# An antibody Fv against a bacterial anti-sigma factor antagonist

The starting design was an antibody Fv that sat across a largely helical face of its target, a bacterial anti-sigma factor antagonist. All structures and binding effects described here were computed, and none was measured in the laboratory.

Target sequence: MFEMKFAAEGGGLVAELSGRLDARSAPDFERDALAAADGLEGERGMLLDLSGLEYISSAGLRSILLLARRLSGSSGRVVLCGMAGVVKEVFDISGFDSFLPVASGRDEGLSLLSGRGA

Starting Fv: VH: QVQLVQSGAEVKKPGSSVKVSCKASGYTFSGSNINWVRQAPGQGLEYLGIILLPVLLENYNEKFKGRVTITADKSTSTAYMELSSLRSEDTAVYYCARELGRISSGTKRKQVWGQGTMVTVSS VL: DVVMTQSPLSLPVTLGQPASISCRSSQSRDDSYGIKSLYWFQQRPGQSPRRLIYQASNLDSGVPDRFSGSGSGTDFTLKISRVEAEDVGVYYCMQILFLNQTFGQGTKLEIK

In silico complex, binder last:
Amino acid sequence: MFEMKFAAEGGGLVAELSGRLDARSAPDFERDALAAADGLEGERGMLLDLSGLEYISSAGLRSILLLARRLSGSSGRVVLCGMAGVVKEVFDISGFDSFLPVASGRDEGLSLLSGRGA
Amino acid sequence: QVQLVQSGAEVKKPGSSVKVSCKASGYTFSGSNINWVRQAPGQGLEYLGIILLPVLLENYNEKFKGRVTITADKSTSTAYMELSSLRSEDTAVYYCARELGRISSGTKRKQVWGQGTMVTVSS
Amino acid sequence: DVVMTQSPLSLPVTLGQPASISCRSSQSRDDSYGIKSLYWFQQRPGQSPRRLIYQASNLDSGVPDRFSGSGSGTDFTLKISRVEAEDVGVYYCMQILFLNQTFGQGTKLEIK
Repeated sequence: MFEMKFAAEGGGLVAELSGRLDARSAPDFERDALAAADGLEGERGMLLDLSGLEYISSAGLRSILLLARRLSGSSGRVVLCGMAGVVKEVFDISGFDSFLPVASGRDEGLSLLSGRGA
Repeated sequence: QVQLVQSGAEVKKPGSSVKVSCKASGYTFSGSNINWVRQAPGQGLEYLGIILLPVLLENYNEKFKGRVTITADKSTSTAYMELSSLRSEDTAVYYCARELGRISSGTKRKQVWGQGTMVTVSS
Repeated sequence: DVVMTQSPLSLPVTLGQPASISCRSSQSRDDSYGIKSLYWFQQRPGQSPRRLIYQASNLDSGVPDRFSGSGSGTDFTLKISRVEAEDVGVYYCMQILFLNQTFGQGTKLEIK
């Protein structure tokens, strides 16, 4: 089962993902994440905390990239953190760090969202 | 040994299409991306688009939207770029490349370019 | 719609002397994540391009340390501390905005 919870923390919006992000859940993830992103002010973005994910498919990876493409067109940002186990292996093999920032943890991720590392 | 080997030179008439192939070897094709870049004679590099193979997501330079199509066949480890409605100004060397840039240093992948494919558009 | 402008377009240099190439973007390349989405490529005569510098200042593997990159915002520089014969070619800056990529016009480096 897939769940996503939002929290406002420090420098931005955090989406905490849990369960399985696959072909069945990716549409729901994308819809809900875009709706949350529509409420953001200015250049603020979203930290996707993936520490609760047990599984991600290619459909899940695609949904994250589509979110990021949509947000970059509106000047938004997406940062990832918390990948572990099989999910981390999938991200490493896929080379997502070529296109999306990957933080070592939530604190670094929130710092990156605030835009203060440049 | 990581390689990208492209199809041979082509001569085309205006209004036709060209499809250039880019065959990968020496690495896991489905786990990376392929970019397409062209270079007109005596001119600079011009980005055409990308395919992200792990997720089969394409993105194109807006200048070429509607004329360029990038595809891949994972079973043959081959990417393709098709440019339609050719004009003389499309005469160029077309390159495929793995990994043009990075956002972070997490996963290291060597950058590899194909040898280029000359496409000449003339009557 | 990021426009990348290089100068000079032609750069004759005496062997052993320094060279400097400027790249200006129409929009800042510093993102809110602290990453500078600016890259440098070299194309030797008759060869495919290769990347020299990623994220403004990091040397790619196998690139001699006589190459360096610097800059922030809209203004970036590639420097060669001592030009060697093998450095002849055309140099391009490139930016990435998510999946969209744009090259500068190129700077042709020649030995006088």

Heavy- and light-chain residues carry the prefixes H: and L:, and target residues have none. Numbering is sequential along each chain.

The interface centered on Phe99, which was surrounded by H:Asn33, H:Ile50, H:Leu52, H:Ile103 and L:Leu99. CDR-H2 lay along the helix bearing Leu61 and Leu65, its backbone hydrogen-bonded to Arg62 and Arg69, and L:Phe98 leaned on the same helix. CDR-H3 met the stretch from Ile93 to Leu100, while L:Tyr33 rested on Pro101.

## Variant 1

H:p.Leu57Lys and L:p.Ser32Gly replaced a leucine lying against Leu65 and a serine that grazed Leu112. The pair was predicted to weaken binding greatly, and the starting design remained the parent. No reliable model of the complex emerged. A charge beside Leu65 may have been costly, though the glycine could also have contributed.

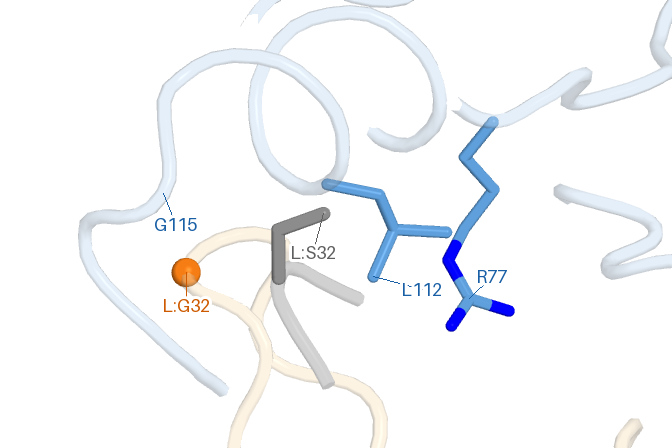
L:p.Ser32Gly is shown with Arg77, Leu112 and Gly115, with the old residue in gray, the new one in orange and the target's residues in blue. In every panel, a dashed line is a polar contact in that particular model; the description keeps to bonds found in a majority of the models.

## Variant 2

H:p.Leu52Glu altered one of the residues around Phe99, and L:p.Gly34Arg a position with no persistent target contact. The calculation strongly disfavored the variant and could not place it on the target with confidence. Burying a carboxylate against a phenyl ring was a plausible cause, since the ring cannot replace the water that the charge gives up.

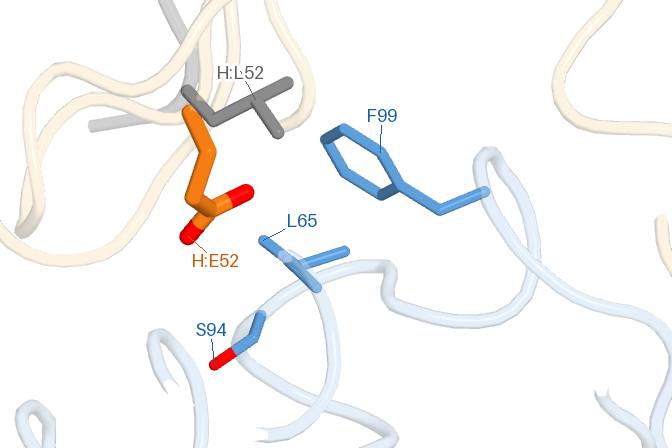
H:p.Leu52Glu is shown with Leu65, Ser94 and Phe99.

## Variant 3

H:p.Leu56Asp changed a residue whose backbone bonded to Arg62, and L:p.Ile96Met one that had no firm contact. Together they were predicted to strengthen binding greatly, and this variant became the parent.

In a shifted pose, H:Asp56 kept the backbone bond and L:Met96 reached Phe99. H:Arg102 and H:Arg109 formed salt bridges with Asp97, and H:Arg109 traded its hydrogen bond to the Ile93 backbone for one to Ser98. These polar links, along with an acid near Arg62, may explain the gain, but neither mutation was tested alone.

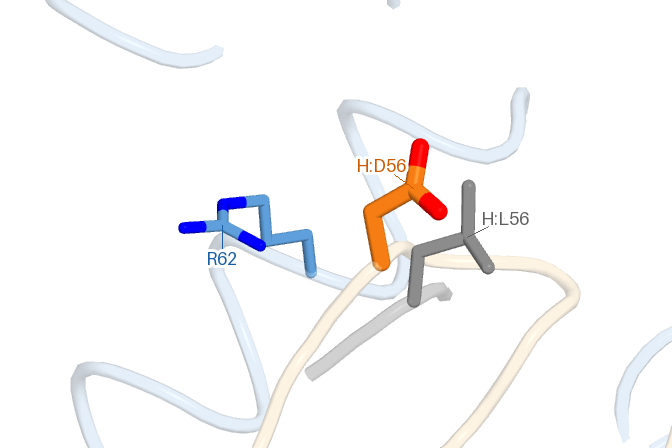
H:p.Leu56Asp is shown with Arg62.

## Variant 4

H:p.Leu52Met, H:p.Pro54Ser and H:p.Asp56Glu all fell in CDR-H2, where the leucine touched Phe99, the proline brushed Ser58 and the aspartate's backbone held Arg62. The calculation disfavored the set. H:Met52 still met Phe99, but H:Glu56 let go of Arg62, and the altered pose separated H:Val55 from Phe96 and H:Arg102 from Asp97. The loop seemed to seat less well.

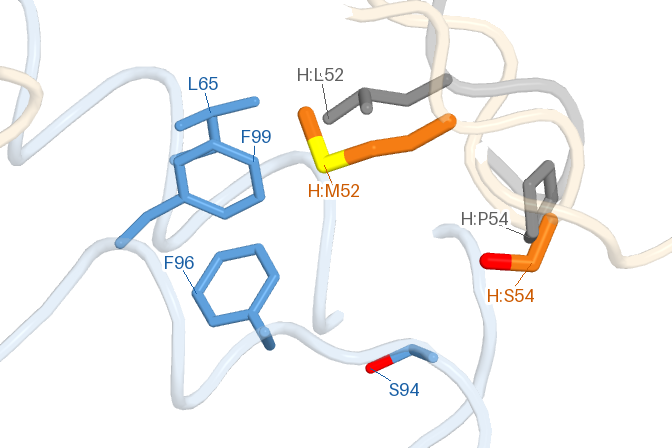
H:p.Leu52Met and H:p.Pro54Ser appear with Leu65, Ser94, Phe96 and Phe99.

## Variant 5

This variant combined H:p.Ser105Pro, L:p.Tyr33Trp and L:p.Ile35Lys. In the parent, the serine skimmed Asp92, the tyrosine had no stable contact and the isoleucine lay on Pro101. Predicted binding was about the same, so the parent stayed. L:Trp33 covered Phe99, Leu100 and Pro101, while L:Lys35 disengaged and H:Val55 lost Ser58 and Arg62 as the Fv moved. Gains and losses probably canceled.

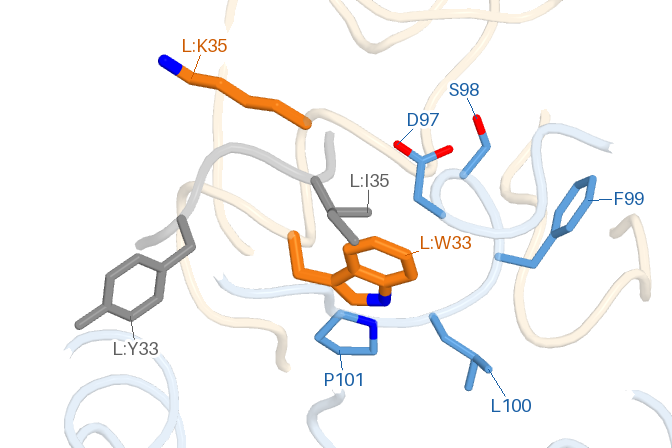
L:p.Tyr33Trp and L:p.Ile35Lys appear with Asp97 through Pro101, with the parent superposed on the new pose.

## Variant 6

H:p.Ser105Ile replaced the serine near Asp92, and L:p.Arg29Asp reversed a positive charge that lay close to Arg77. The calculation showed no real preference, and neither was carried forward. The new residues made no lasting contacts; elsewhere L:Tyr33 gained Val79 and L:Met96 lost Phe99. Any relief of charge repulsion was apparently small or offset.

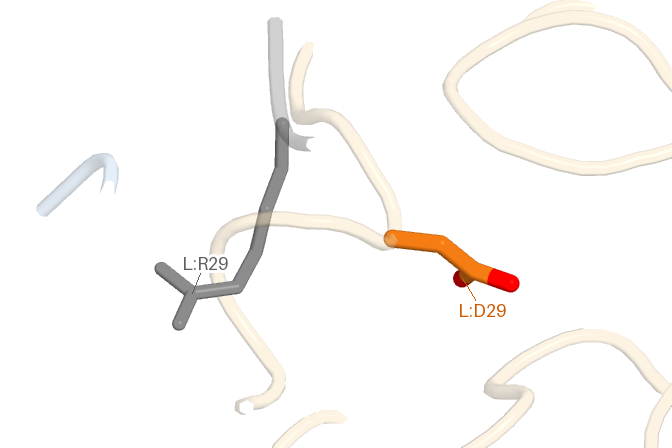
L:p.Arg29Asp is shown with the parent overlaid on the new pose and no target residue near enough to draw.

## Variant 7

H:p.Leu52Asn, H:p.Leu57Val and H:p.Glu58Asp changed residues that touched Phe99, Leu65 and, through the backbone, Arg69, respectively. They were predicted to weaken binding markedly.

H:Asn52 added a hydrogen bond to the Ser94 backbone, H:Val57 reached Arg62 and H:Asp58 formed a salt bridge with Arg69. However, the pose moved, parting H:Val55 from Phe96, H:Arg102 from Asp97 and H:Arg109 from Ser98. The new polar bonds presumably could not repay those losses and the reduced hydrophobic bulk.

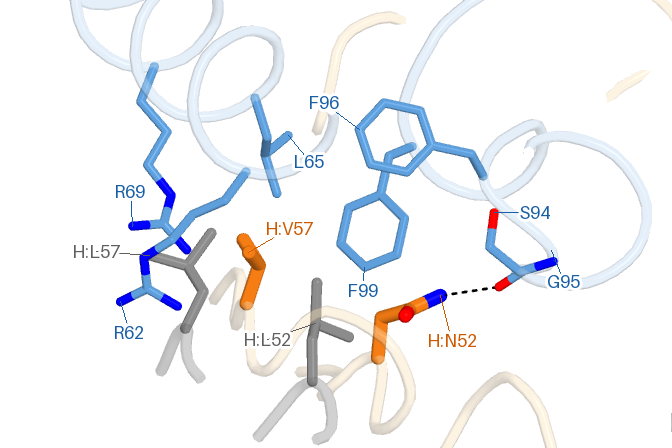
H:p.Leu57Val and H:p.Leu52Asn are drawn with Arg62, Leu65, Arg69, Ser94 and Phe99.

## Variant 8

H:p.Ser104Gly, L:p.Arg29Leu and L:p.Tyr33Trp involved residues with no firm hold on the target, although the arginine lay near Arg77. This combination was strongly disfavored by the calculation. The pose changed, but none of the new residues engaged the target consistently, and the contacts did not explain the penalty.

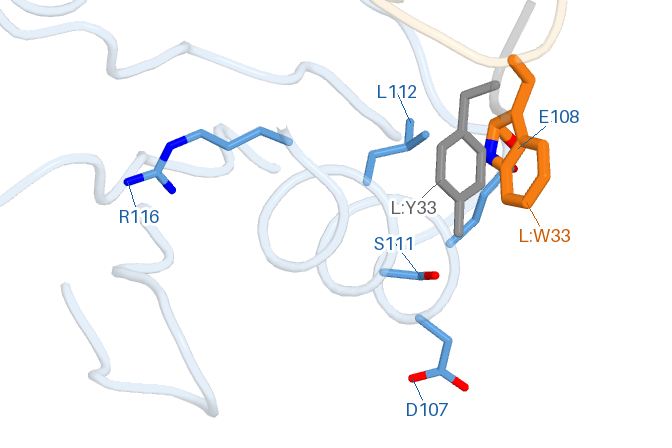
L:p.Tyr33Trp is drawn with Asp107, Glu108, Ser111, Leu112 and Arg116.

## Variant 9

L:p.Arg29Leu and L:p.Tyr33Trp came next with H:p.Arg109Gly, which removed the side chain bonded to Asp97 and Ser98. The variant was predicted to weaken binding. H:Gly109 and L:Leu29 had no stable partners, L:Trp33 lay on Val102, and the displaced CDR-L3 lost contacts with Phe99 and Leu65. Losing the arginine may have mattered, but variant 8 had kept it and fared worse.

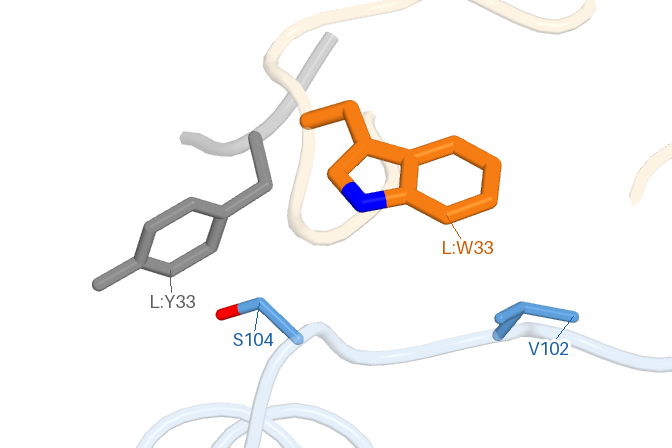
L:p.Tyr33Trp appears with the target's Val102 and Ser104, with the parent superposed on the new pose.

## Variant 10

In CDR-H1, H:p.Gly31Ile and H:p.Asn33His replaced a glycine without a regular partner and an asparagine that only brushed Phe99. The calculation favored the pair, making this the new parent. H:His33 hydrogen-bonded to the Ser94 backbone and pressed against Phe96 and Phe99, while H:Ile31 grazed Ile93. Fuller coverage of the aromatic patch and its rim was the likely benefit.

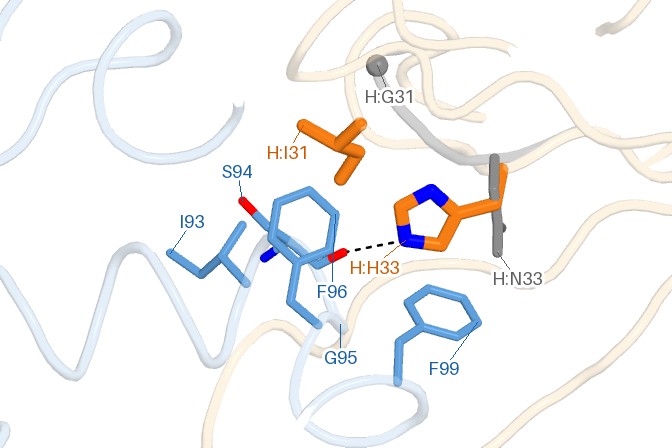
H:p.Asn33His and H:p.Gly31Ile are shown with Ile93, Ser94, Phe96 and Phe99.

## Variant 11

H:p.His33Asn and L:p.Met96Ile restored starting residues, alongside H:p.Pro54Leu. The histidine had engaged Ser94, Phe96 and Phe99, the methionine had touched Phe99, and the proline had just reached Ser58 and Ser94. The set was predicted to strengthen binding and was carried forward.

H:Leu54 settled against both serines, H:Asn33 kept the Ser94 bond and L:Ile96 still met Phe99. H:Ile50 gained Phe99, H:Leu52 gained Phe96 and L:Asp31 gained Leu112, although H:Arg102 lost Asp97. The leucine may have improved the fit of CDR-H2, but its effect was not separated from the reversions.

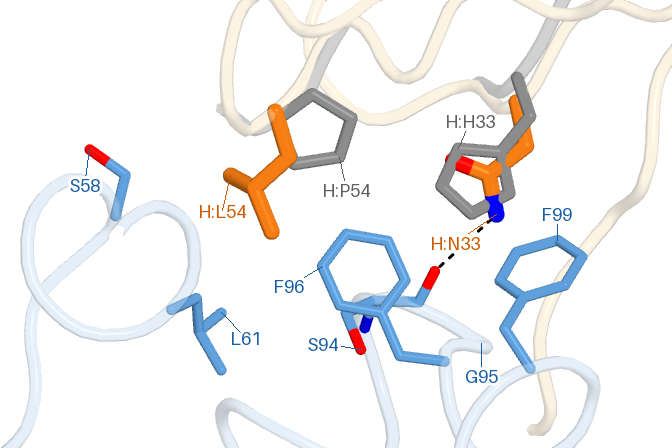
H:p.His33Asn and H:p.Pro54Leu are shown with Ser58, Leu61, Ser94, Phe96 and Phe99.

## Variant 12

H:p.Val55Asp replaced a valine nestled among Ser58, Leu61, Arg62 and Phe96, and H:p.Arg102Lys an arginine now paired with Asp92. The calculation heavily disfavored the result. H:Asp55 lay against Arg62 and Leu65, H:Lys102 merely skimmed Ser98, and the shift broke the bridge from H:Arg109 to Asp97. The valine's partly hydrophobic niche probably suited a carboxylate poorly, and losing Asp92 may have added to the cost.

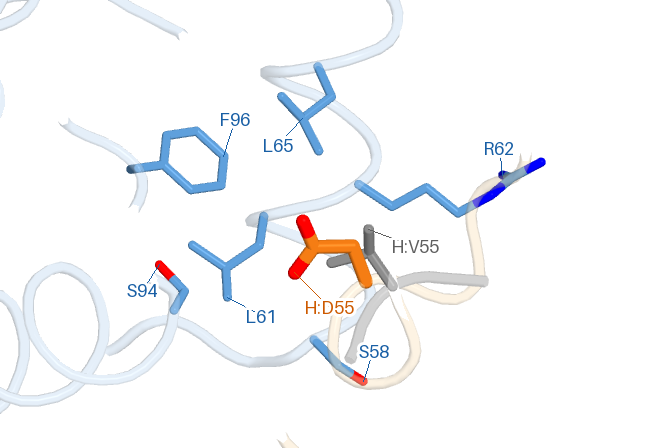
H:p.Val55Asp appears with Ser58, Leu61, Arg62, Leu65 and Phe96.

## Variant 13

H:p.Ile50Glu, H:p.Asp56Glu and L:p.Arg29Ile were made together. The isoleucine had touched Phe99 and the aspartate's backbone Arg62, while the arginine now lay against Arg77 and Gly115 and bonded to the Leu112 backbone. Binding was predicted to weaken sharply. H:Glu56 kept its backbone bond in the changed pose, but H:Glu50 and L:Ile29 lost touch with the target. Charge beside Phe99 and a loosened CDR-L1 were both plausible causes.

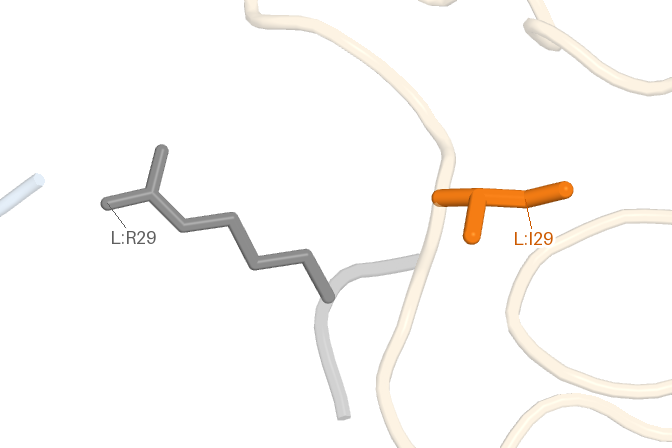
L:p.Arg29Ile is shown with the parent overlaid on the new pose and no target residue within drawing range.

## Variant 14

H:p.Arg109Thr shortened the side chain that held Asp97 and Ser98, and L:p.Leu99Val trimmed one that touched Phe99. The pair was disfavored by the calculation. L:Val99 still reached Phe99, whereas H:Thr109 lost both partners. That pointed to the missing salt bridge and hydrogen bond, although looser packing by the valine could not be excluded.

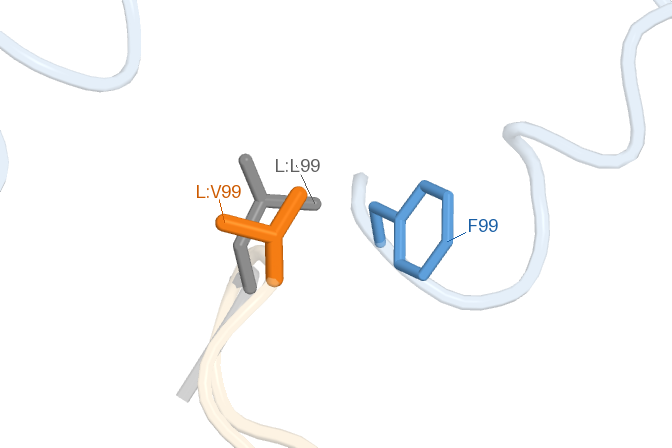
L:p.Leu99Val is drawn with the target's Phe99.

## Variant 15

H:p.Leu57Tyr enlarged the residue on Leu65, and H:p.Arg102Ala removed the charge paired with Asp92. These mutations were predicted to weaken binding. H:Tyr57 kept Leu65 and added packing and a hydrogen bond with Arg69, but H:Ala102 only brushed Ser98. H:Glu58 also lost Arg69, H:Asn33 lost Ser94 and H:Arg109 lost Asp97, which probably outweighed what the tyrosine added.

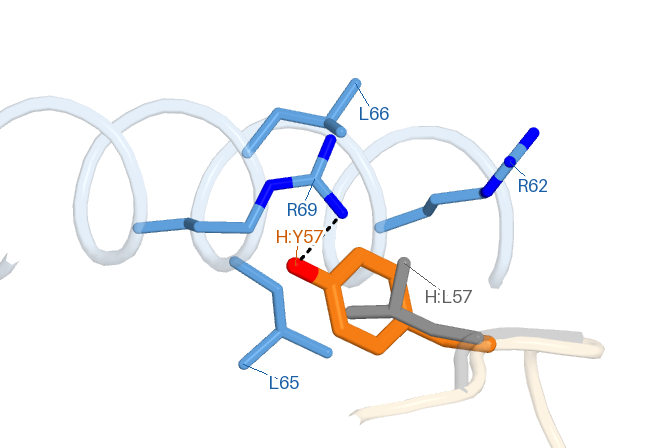
H:p.Leu57Tyr is drawn with Arg62, Leu65, Leu66 and Arg69.

## Variant 16

H:p.Leu52Phe, H:p.Leu54Tyr and H:p.Arg102Lys replaced the leucine on Phe96 and Phe99, the leucine on Ser58 and Ser94, and the partner of Asp92. The calculation disfavored them by a wide margin. H:Phe52 added Leu65, H:Tyr54 exchanged Ser94 for Leu61 and H:Lys102 scarcely reached Asp92. In the light chain, L:Tyr39 and L:Gln55 lost their hydrogen bonds to Ser98 and Asp97. The rings may have been too bulky, compounding the loss of the salt bridge.

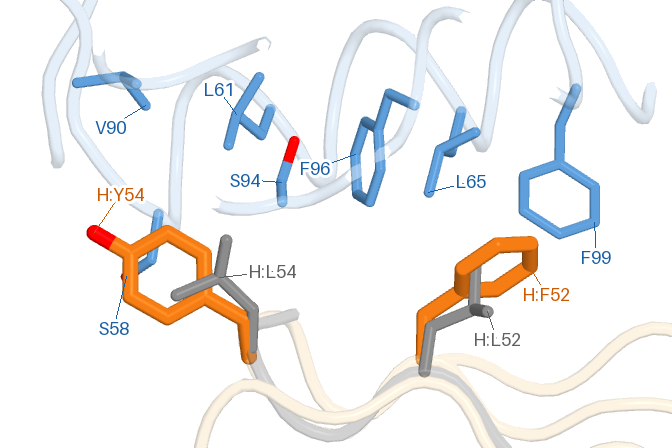
H:p.Leu54Tyr and H:p.Leu52Phe appear with Ser58, Leu61, Leu65, Ser94, Phe96 and Phe99.

## Variant 17

L:p.Arg29Leu and L:p.Tyr33Trp were tried as a pair. In this parent, the arginine touched Arg77, Leu112 and Gly115, while the tyrosine lay among Arg77, Leu100 and Pro101 and bonded to the Phe99 backbone. The change was predicted to weaken binding greatly.

L:Leu29 disengaged and L:Trp33 moved to Val102, Ala103 and Ser104. With the shift, H:Asn33 lost Ser94 and H:Arg109 lost Asp97 and Ser98. The original pair seemed to help position this parent, although each position had tolerated a change in an earlier one (variants 5 and 6).

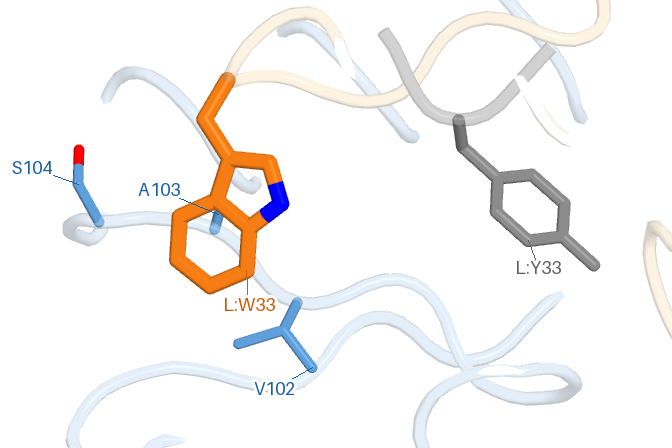
L:p.Tyr33Trp appears with the target's Val102, Ala103 and Ser104, with the parent superposed on the new pose.

## The final design and what the target wants

Variant 11 was the best design overall, with far stronger predicted binding than the start and a confidently modeled interface. Its net mutations were H:p.Gly31Ile, H:p.Pro54Leu and H:p.Leu56Asp.

Final Fv: VH: QVQLVQSGAEVKKPGSSVKVSCKASGYTFSISNINWVRQAPGQGLEYLGIILLLVDLENYNEKFKGRVTITADKSTSTAYMELSSLRSEDTAVYYCARELGRISSGTKRKQVWGQGTMVTVSS VL: DVVMTQSPLSLPVTLGQPASISCRSSQSRDDSYGIKSLYWFQQRPGQSPRRLIYQASNLDSGVPDRFSGSGSGTDFTLKISRVEAEDVGVYYCMQILFLNQTFGQGTKLEIK

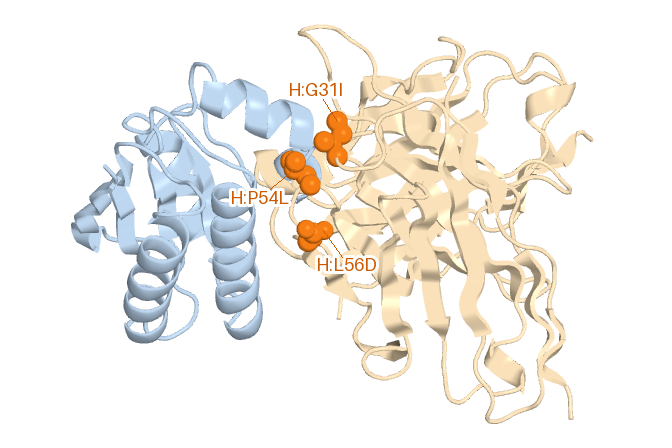
The final complex is shown with the target in pale blue, the Fv in pale orange and the side chains that differ from the start as orange spheres.

The predictions favored a hydrophobic core of moderate-sized side chains. H:Ile50, H:Leu52, L:Ile96 and L:Leu99 enclosed Phe99, with the ring of L:Phe98 reaching across to the Leu65 helix. Along that helix they favored aliphatic residues at H:Leu54, H:Val55 and H:Leu57, a short acid at H:Asp56, and CDR-H2 backbone bonds to Arg62 and Arg69.

Around the core, they favored long, positive side chains facing the target's acids, with H:Arg102 on Asp92 and H:Arg109 on Asp97. A hydrogen bond to the Ser94 backbone could come from either H:Asn33 or H:His33. In the final pose, L:Arg29, L:Asp31 and L:Tyr33 held the edge around Arg77.

Variants were disfavored when they put charge in place of H:Ile50, H:Leu52, H:Val55 or H:Leu57, introduced aromatic rings into CDR-H2, replaced H:Arg102 or H:Arg109, or paired L:Leu29 with L:Trp33. Because every variant carried more than one mutation, these preferences for single positions remain inferences. Across the series, a new local contact tended to bring no predicted gain when it came at the expense of the surrounding hydrogen bonds and salt bridges.